# Designing a nanobody against a STAS domain

The binder covers a mostly helical surface of a STAS domain-containing protein from Pseudomonadota, where hydrophobic side chains lie among serines and charged residues. Structures and binding effects alike are computed, reflecting a model's judgement of the interface rather than measurement.

Target: MSQMTVEDANTWHLSGELTFATVSALFAELHQRAQQTWPQTIDLRDVTHTDSAGLALLIELRRQTQNSPLVFRNLPTQMMTLANVHSVQALLI

Starting nanobody: QVQLVESGGGLVQAGGSLRLSCAASGSIDGFFSLGWYRQAPGKQRELVAAIFTGGITGYADSVKGRFTLSRDNAKNTVYLQMNSLKPEDTAVYYCNVQLRRDYWGQGTQVTVSS

Predicted complex (target, then binder):
């Protein structure tokens, strides 16, 4: 299970799982919310589990915000490990 | 506009195999995810297998090791090879591509008899 909440105008908060089971619904929810404006920051401090699908979500969100790149705060250690295995660490920083 | 057409469903005995195909019309360049969902009677639709942006492929735990997702870019087609089928795999299987919005096929029935 996963949740997206708006912490304030500049920061959104993701919690729960960023995994194969959850990222498609999160992607749709994030785009529905962002039709108006993307935040500056997405905070991941309460993400409890992630896998390669979760990594793909963050990479895609970064690609879609290249003009004002999203900042990912509190990236889970597991996410950075996955990014290293796939040689894509630079896409998250 | 994207249209998705599934084929390859049918009736098969447990332990058998089927290969589903999904042909896309229109561009799917830049997709976030491309893959297959299924929905059994009385259950919620669930993601079975997907290729995500960056070439990352994932599978539901219930099908891992039995199902294989592959893609033919020249034919703009994605395939789901389903081996060692179980009655629990009985469902309508839907092709899906996720760009900024979801596009769905009409579904193809897979029935696995015991």
């Amino acid at each position: 299970m996963s949740q997206m909440t708006v912490e304030d105008a500049n920061t959104w908060h993701l919690s729960g799982e960023l995994t194969f089971a959850t990222v498609s619904a999160l992607f749709a929810e994030l785009h529905q919310r962002a039709q108006q404006t993307w935040p500056q920051t997405i905070d991941l401090r309460d993400v409890t589990h992630t896998d390669s699908a979760g990594l793909a979500l963050l990479i895609e969100l970064r690609r879609q915000t290249q003009n004002s790149p999203l900042v990912f705060r509190n990236l889970p250690t597991q996410m950075m490990t996955l990014a290293n295995v796939h040689s894509v660490q630079a896409l998250l920083i | 506009q994207v249209q998705l057409v599934e084929s390859g469903g049918g009736l098969v005995q447990a332990g058998g195999s089927l290969r589903l195909s999904c042909a896309a019309s229109g561009s799917i360049d830049g997709f976030f995810s491309l893959g297959w969902y299924r929905q059994a009677p009385g259950k919620q639709r669930e993601l079975v297998a997907a290729i995500f942006t960056g070439g990352i492929t994932g599978y539901a735990d219930s099908v891992k090791g039995r199902f294989t997702l592959s893609r033919d870019n020249a034919k703009n087609t994605v395939y789901l090879q389903m081996n060692s089928l179980k009655p629990e795999d009985t469902a309508v299987y839907y092709c899906n591509v996720q760009l900024r919005r979801d596009y769905w096929g009409q579904g193809t029935q897979v029935t696995v008899s015991s």

Numbering is sequential along each chain, not an antibody scheme. Every substitution is in the binder and is compared with the parent, the best design so far.

## CDR3 and CDR2 contacts

Problem: Gln98 hydrogen-bonds to the backbone of target Ser24 and packs against Ser24 and Phe27. How does binding shift, if at all, with Q98E?

Solution: It is predicted to shift sharply downward. Glu98 keeps only the Phe27 contact, probably because a carboxylate cannot donate a hydrogen bond as the amide can.

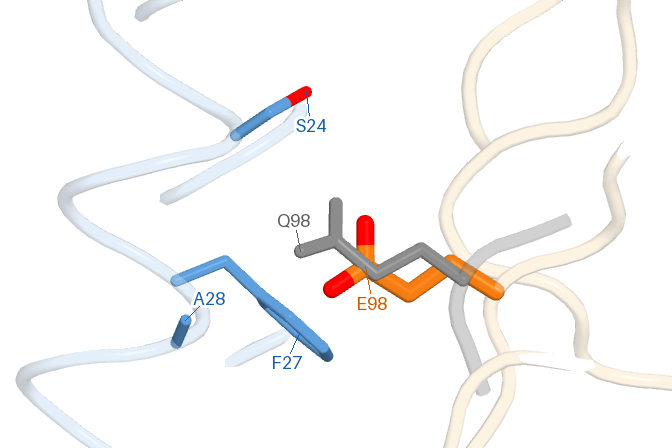
Q98E beside target Ser24, Phe27 and Ala28, with the old side chain gray, the new one orange and target residues blue. These views use one predicted model apiece and draw its polar contacts as dashes; only those that persist from model to model count as bonds in the text.

Problem: Tyr59 grazes target Phe20. Is Y59M bad news for binding?

Solution: Neither good nor bad, the model suggests, so the parent stays. Methionine is equally peripheral.

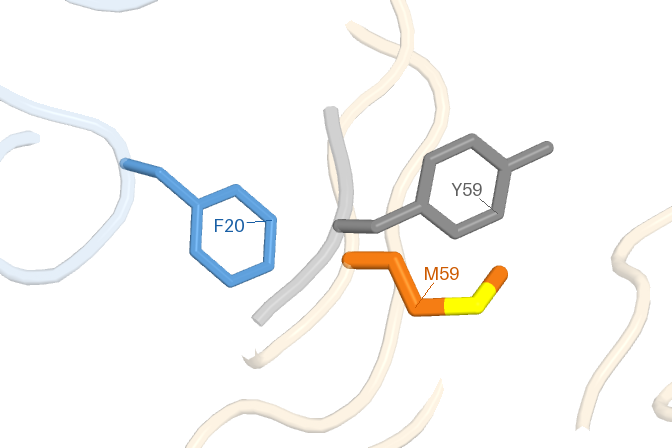
Y59M near target Phe20.

Problem: Thr53 rests against target Ala56. What happens to binding with T53A?

Solution: Predicted binding improves, and this design becomes the parent. The new alanine meets target Glu60 instead; a smaller side chain may let CDR2 settle closer.

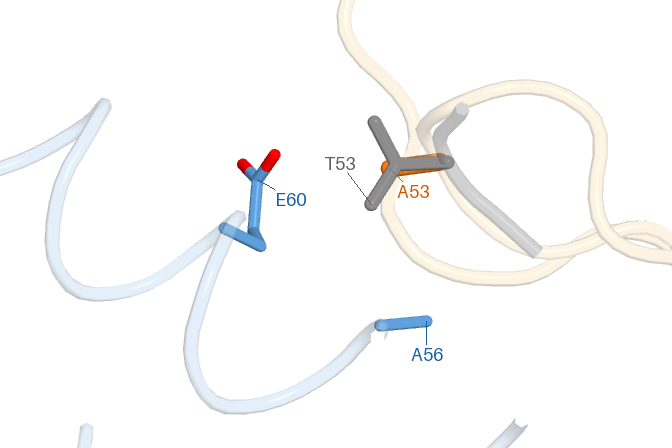
T53A with target Ala56 and Glu60.

## The helical face and the Phe20 loop

Problem: Phe32 in CDR1 packs against target Val23, Phe27, Ala56, Leu57 and Glu60. Does F32Y shift binding?

Solution: The computed shift is steeply downward. Tyrosine keeps all these contacts except Val23, but its hydroxyl probably suits this largely nonpolar pocket poorly.

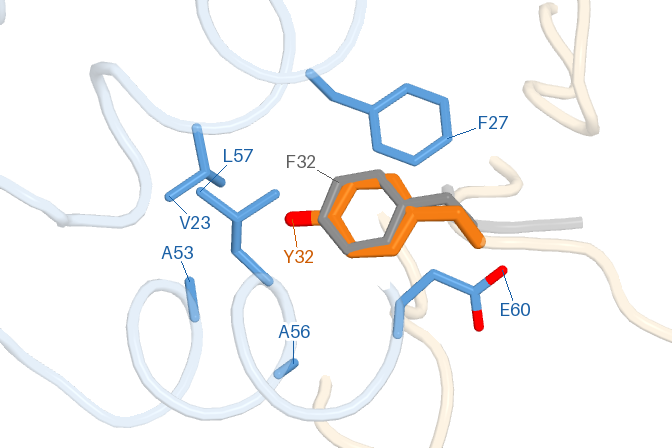
F32Y among target Val23, Phe27, Ala56, Leu57 and Glu60.

Problem: Gly58 only brushes target Phe20. Would G58Q be bad news?

Solution: Yes, weaker binding is expected. Glutamine packs against target Phe20 and Ser52 and hydrogen-bonds to the backbone of target Ala53, gains that leave the decline unexplained.

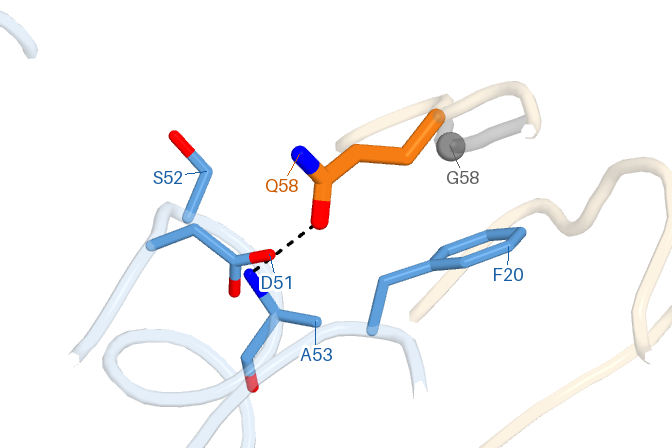
G58Q beside target Phe20, Ser52 and Ala53.

Problem: Ala50, Gly58 and Tyr59 each skim target Phe20. What happens when the binder carries A50S, G58S and Y59Q?

Solution: Modelled binding deteriorates. Ser58 now leans on Phe20, the other two stay marginal, and binder Ile56 gains target Ala56. More polar groups near an aromatic ring may be unhelpful, but no single substitution can be blamed.

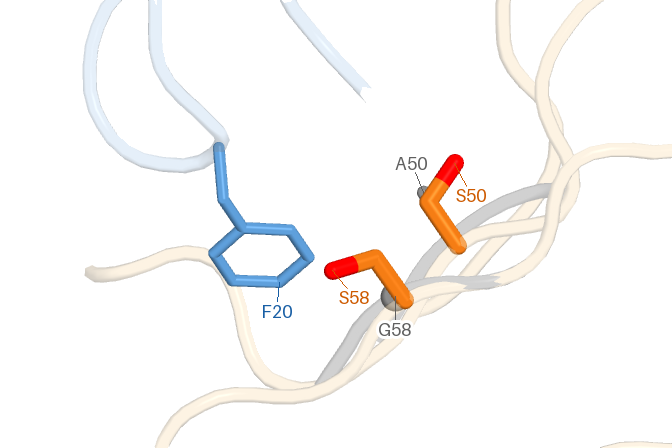
G58S and A50S near target Phe20.

## The CDR2 tip and CDR1

Problem: Ile56 sits against target Ser52. Which way, if any, does I56F move binding?

Solution: Upward, in the prediction, making this the parent. Phenylalanine reaches both Ser52 and Ala53 of the target, its broad ring probably covering more of the helix.

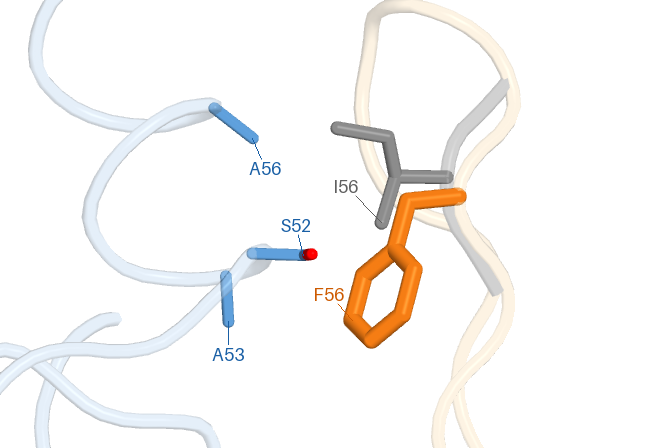
I56F with target Ser52, Ala53 and Ala56.

Problem: Phe31 and Gly55 have no steady target contact, and Ser33 grazes target Ser24. Are F31Y, S33L and G55R together bad news?

Solution: No, they are good news for predicted binding, and all three pass into the parent. Tyr31 and Leu33 add no contacts, while Arg55 lies against target Ile59. Binder Phe56 trades target Ala53 for Leu55 and Ala56, and binder Phe52 regains target Ala56. Broader hydrophobic packing may explain the gain, though the credit cannot be divided.

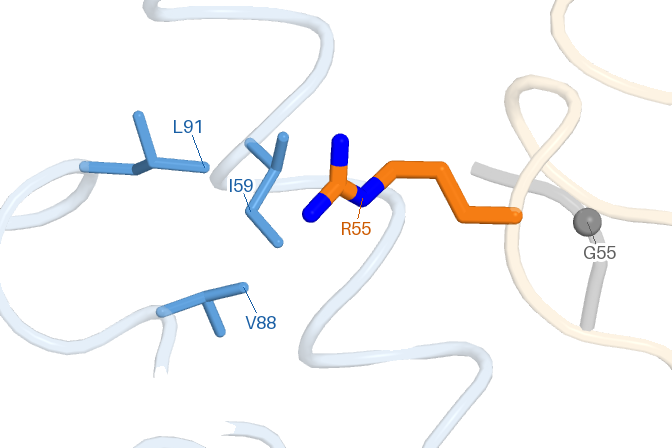
G55R near target Ile59, Val88 and Leu91.

Problem: Gly30 lightly touches target Glu60 and Arg63, Phe32 fills its pocket, and Tyr59 skims target Phe20. What follows from G30A, F32L and Y59F?

Solution: Computed binding stays about level, and the parent is kept. Leu32 holds target Phe27, Leu57 and Glu60 but loses Val23 and Ala56. Ala30 meets target Arg63, binder Ala53 gains target Ala56, and Phe59 remains marginal. Leucine may be tolerated because it is nonpolar, or the gains may offset its losses.

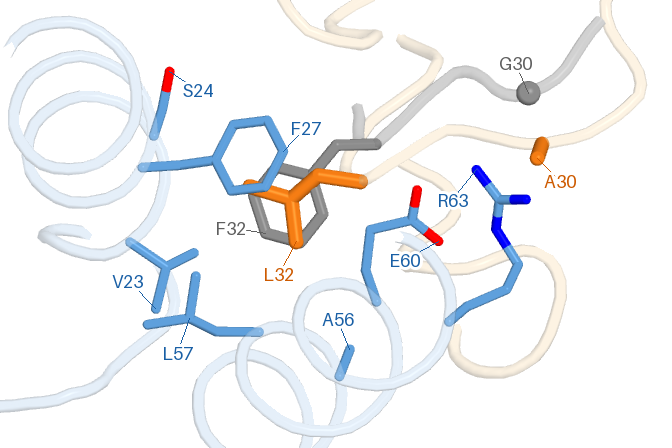
F32L and G30A with target Val23, Phe27, Ala56, Leu57, Glu60 and Arg63.

Problem: Gly58 still barely reaches target Phe20. How does binding shift with G58P?

Solution: It is expected to shift downward. Proline packs against Phe20, but its ring may strain the CDR2 backbone.

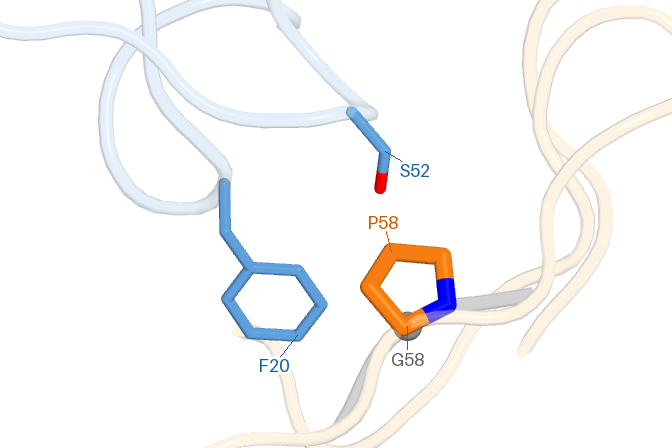
G58P beside target Phe20 and Ser52.

Problem: Phe32 occupies its pocket, with Gly30 grazing target Glu60 and Arg63 and Leu33 grazing target Ser24. Is combining G30A, F32Q and L33R bad news?

Solution: Yes, predicted binding falls drastically. The model cannot place the binder reliably, so there are no contacts to read. A polar glutamine in the hydrophobic pocket is a plausible cause, but Arg33 or the combination could also be responsible.

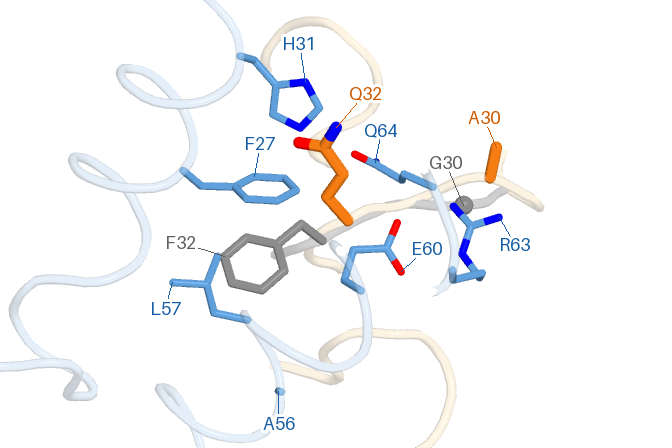
F32Q and G30A with target Phe27, Ala56, Leu57, Glu60 and Arg63.

Problem: Phe56 now spans target Ser52, Leu55, Ala56, Ile59 and His86. What happens with the reversion F56I?

Solution: Binding probably deteriorates, by the model's estimate. Isoleucine loses Ile59 and His86, again suggesting that the ring's reach matters.

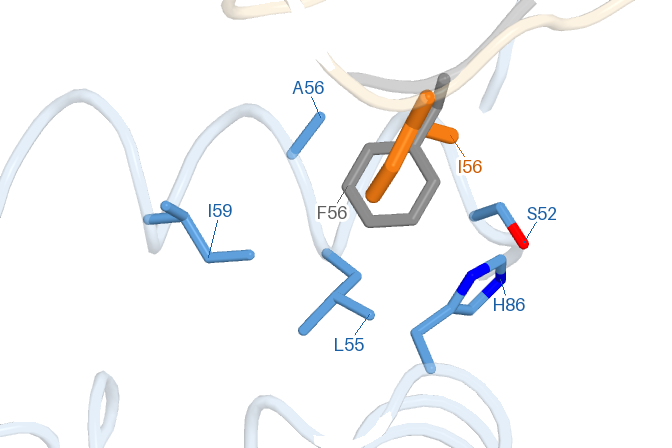
F56I among target Ser52, Leu55, Ala56, Ile59 and His86.

## Along CDR2 and CDR3

Problem: Gly58 makes only its glancing contact with target Phe20. Does G58N shift binding?

Solution: No shift is predicted, so glycine stays. Asparagine packs against Phe20 and hydrogen-bonds to target Ser52. Perhaps side chains here carry a conformational cost that asparagine, comfortable in glycine-like backbone shapes, largely avoids.

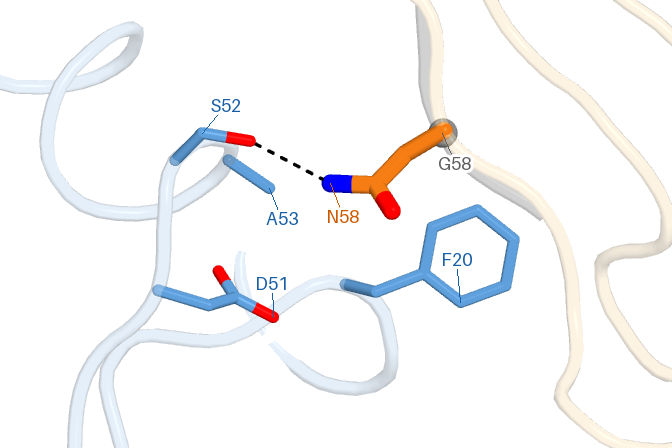
G58N beside target Phe20, Ser52 and Ala53.

Problem: Leu99 brushes target Phe27. Is L99F bad news?

Solution: It is neither good nor bad for modelled binding, and is not kept. The ring meets target Gln64, and binder Ala53 gains target Ala56, but these contacts apparently add little.

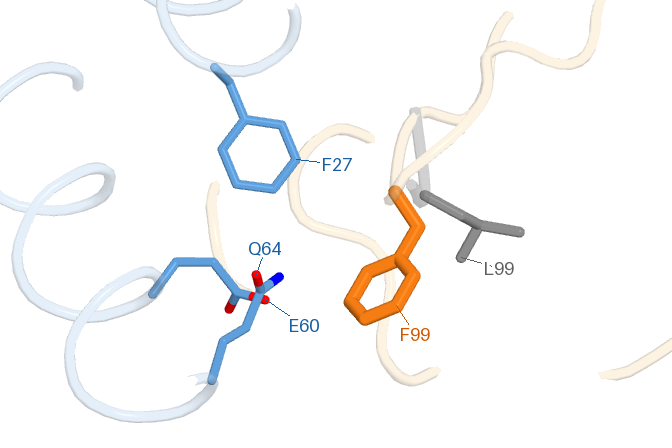
L99F near target Phe27, Glu60 and Gln64.

Problem: Thr57 has no lasting target contact. What does T57I do to binding?

Solution: Expected binding stays level, leaving the parent unchanged. Isoleucine does not engage the target either.

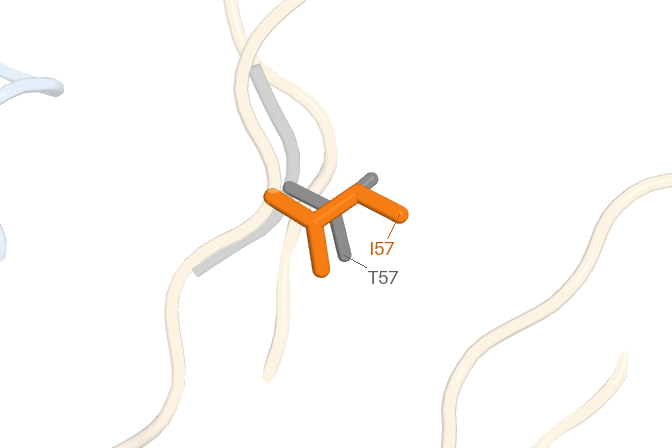
T57I, with no target residue close enough to draw.

Problem: Phe52 packs against target Phe20, Val23, Ala53 and Ala56. How does binding shift with F52Q?

Solution: It is computed to shift downward. Glutamine retains only target Ala53, although the neighbouring binder alanine picks up target Ala56. A flexible amide is probably a poor replacement for a ring on this hydrophobic patch.

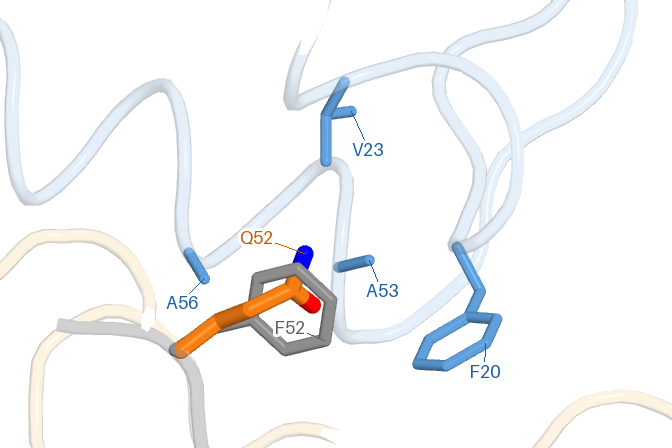
F52Q with target Phe20, Val23, Ala53 and Ala56.

## The whole interface

The best design carries F31Y, S33L, T53A, G55R and I56F. Its interface is modelled confidently, and its predicted binding is far better than the starting nanobody's.

Final sequence: QVQLVESGGGLVQAGGSLRLSCAASGSIDGYFLLGWYRQAPGKQRELVAAIFAGRFTGYADSVKGRFTLSRDNAKNTVYLQMNSLKPEDTAVYYCNVQLRRDYWGQGTQVTVSS

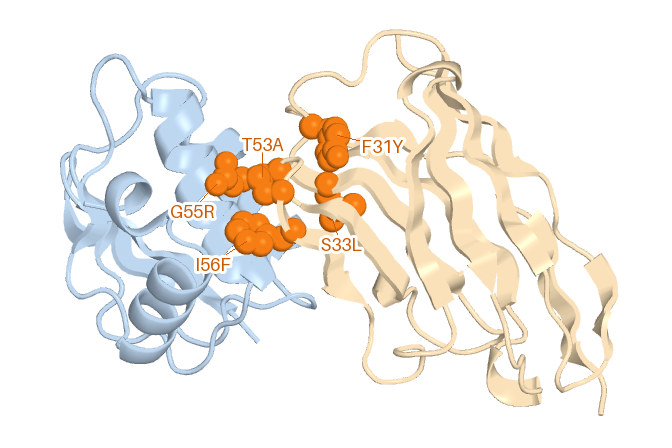
The final complex, with the target pale blue, the binder pale orange and side chains that differ from the start as orange spheres.

The predictions favor three phenylalanines on the binder: Phe32 in the pocket around target Phe27 and Leu57, Phe52 over target Phe20 and Val23, and Phe56 stretching from target Ser52 to Ile59 and His86. They also favor Gln98 as a hydrogen-bond partner for target Ser24, and a small alanine at binder position 53. Arg55 rests on target Ile59, though its own contribution is unresolved. The untested framework residues Tyr37 and Leu47 contribute a hydrogen bond to target Ser24 and packing against target Phe20, respectively.

On the binder, the predictions argue against polar groups at 32 and 52, glutamate at 98 and isoleucine at 56. Position 58 is best left as glycine, with asparagine tolerated, while the substitutions tried alone at 57, 59 and 99 make little difference.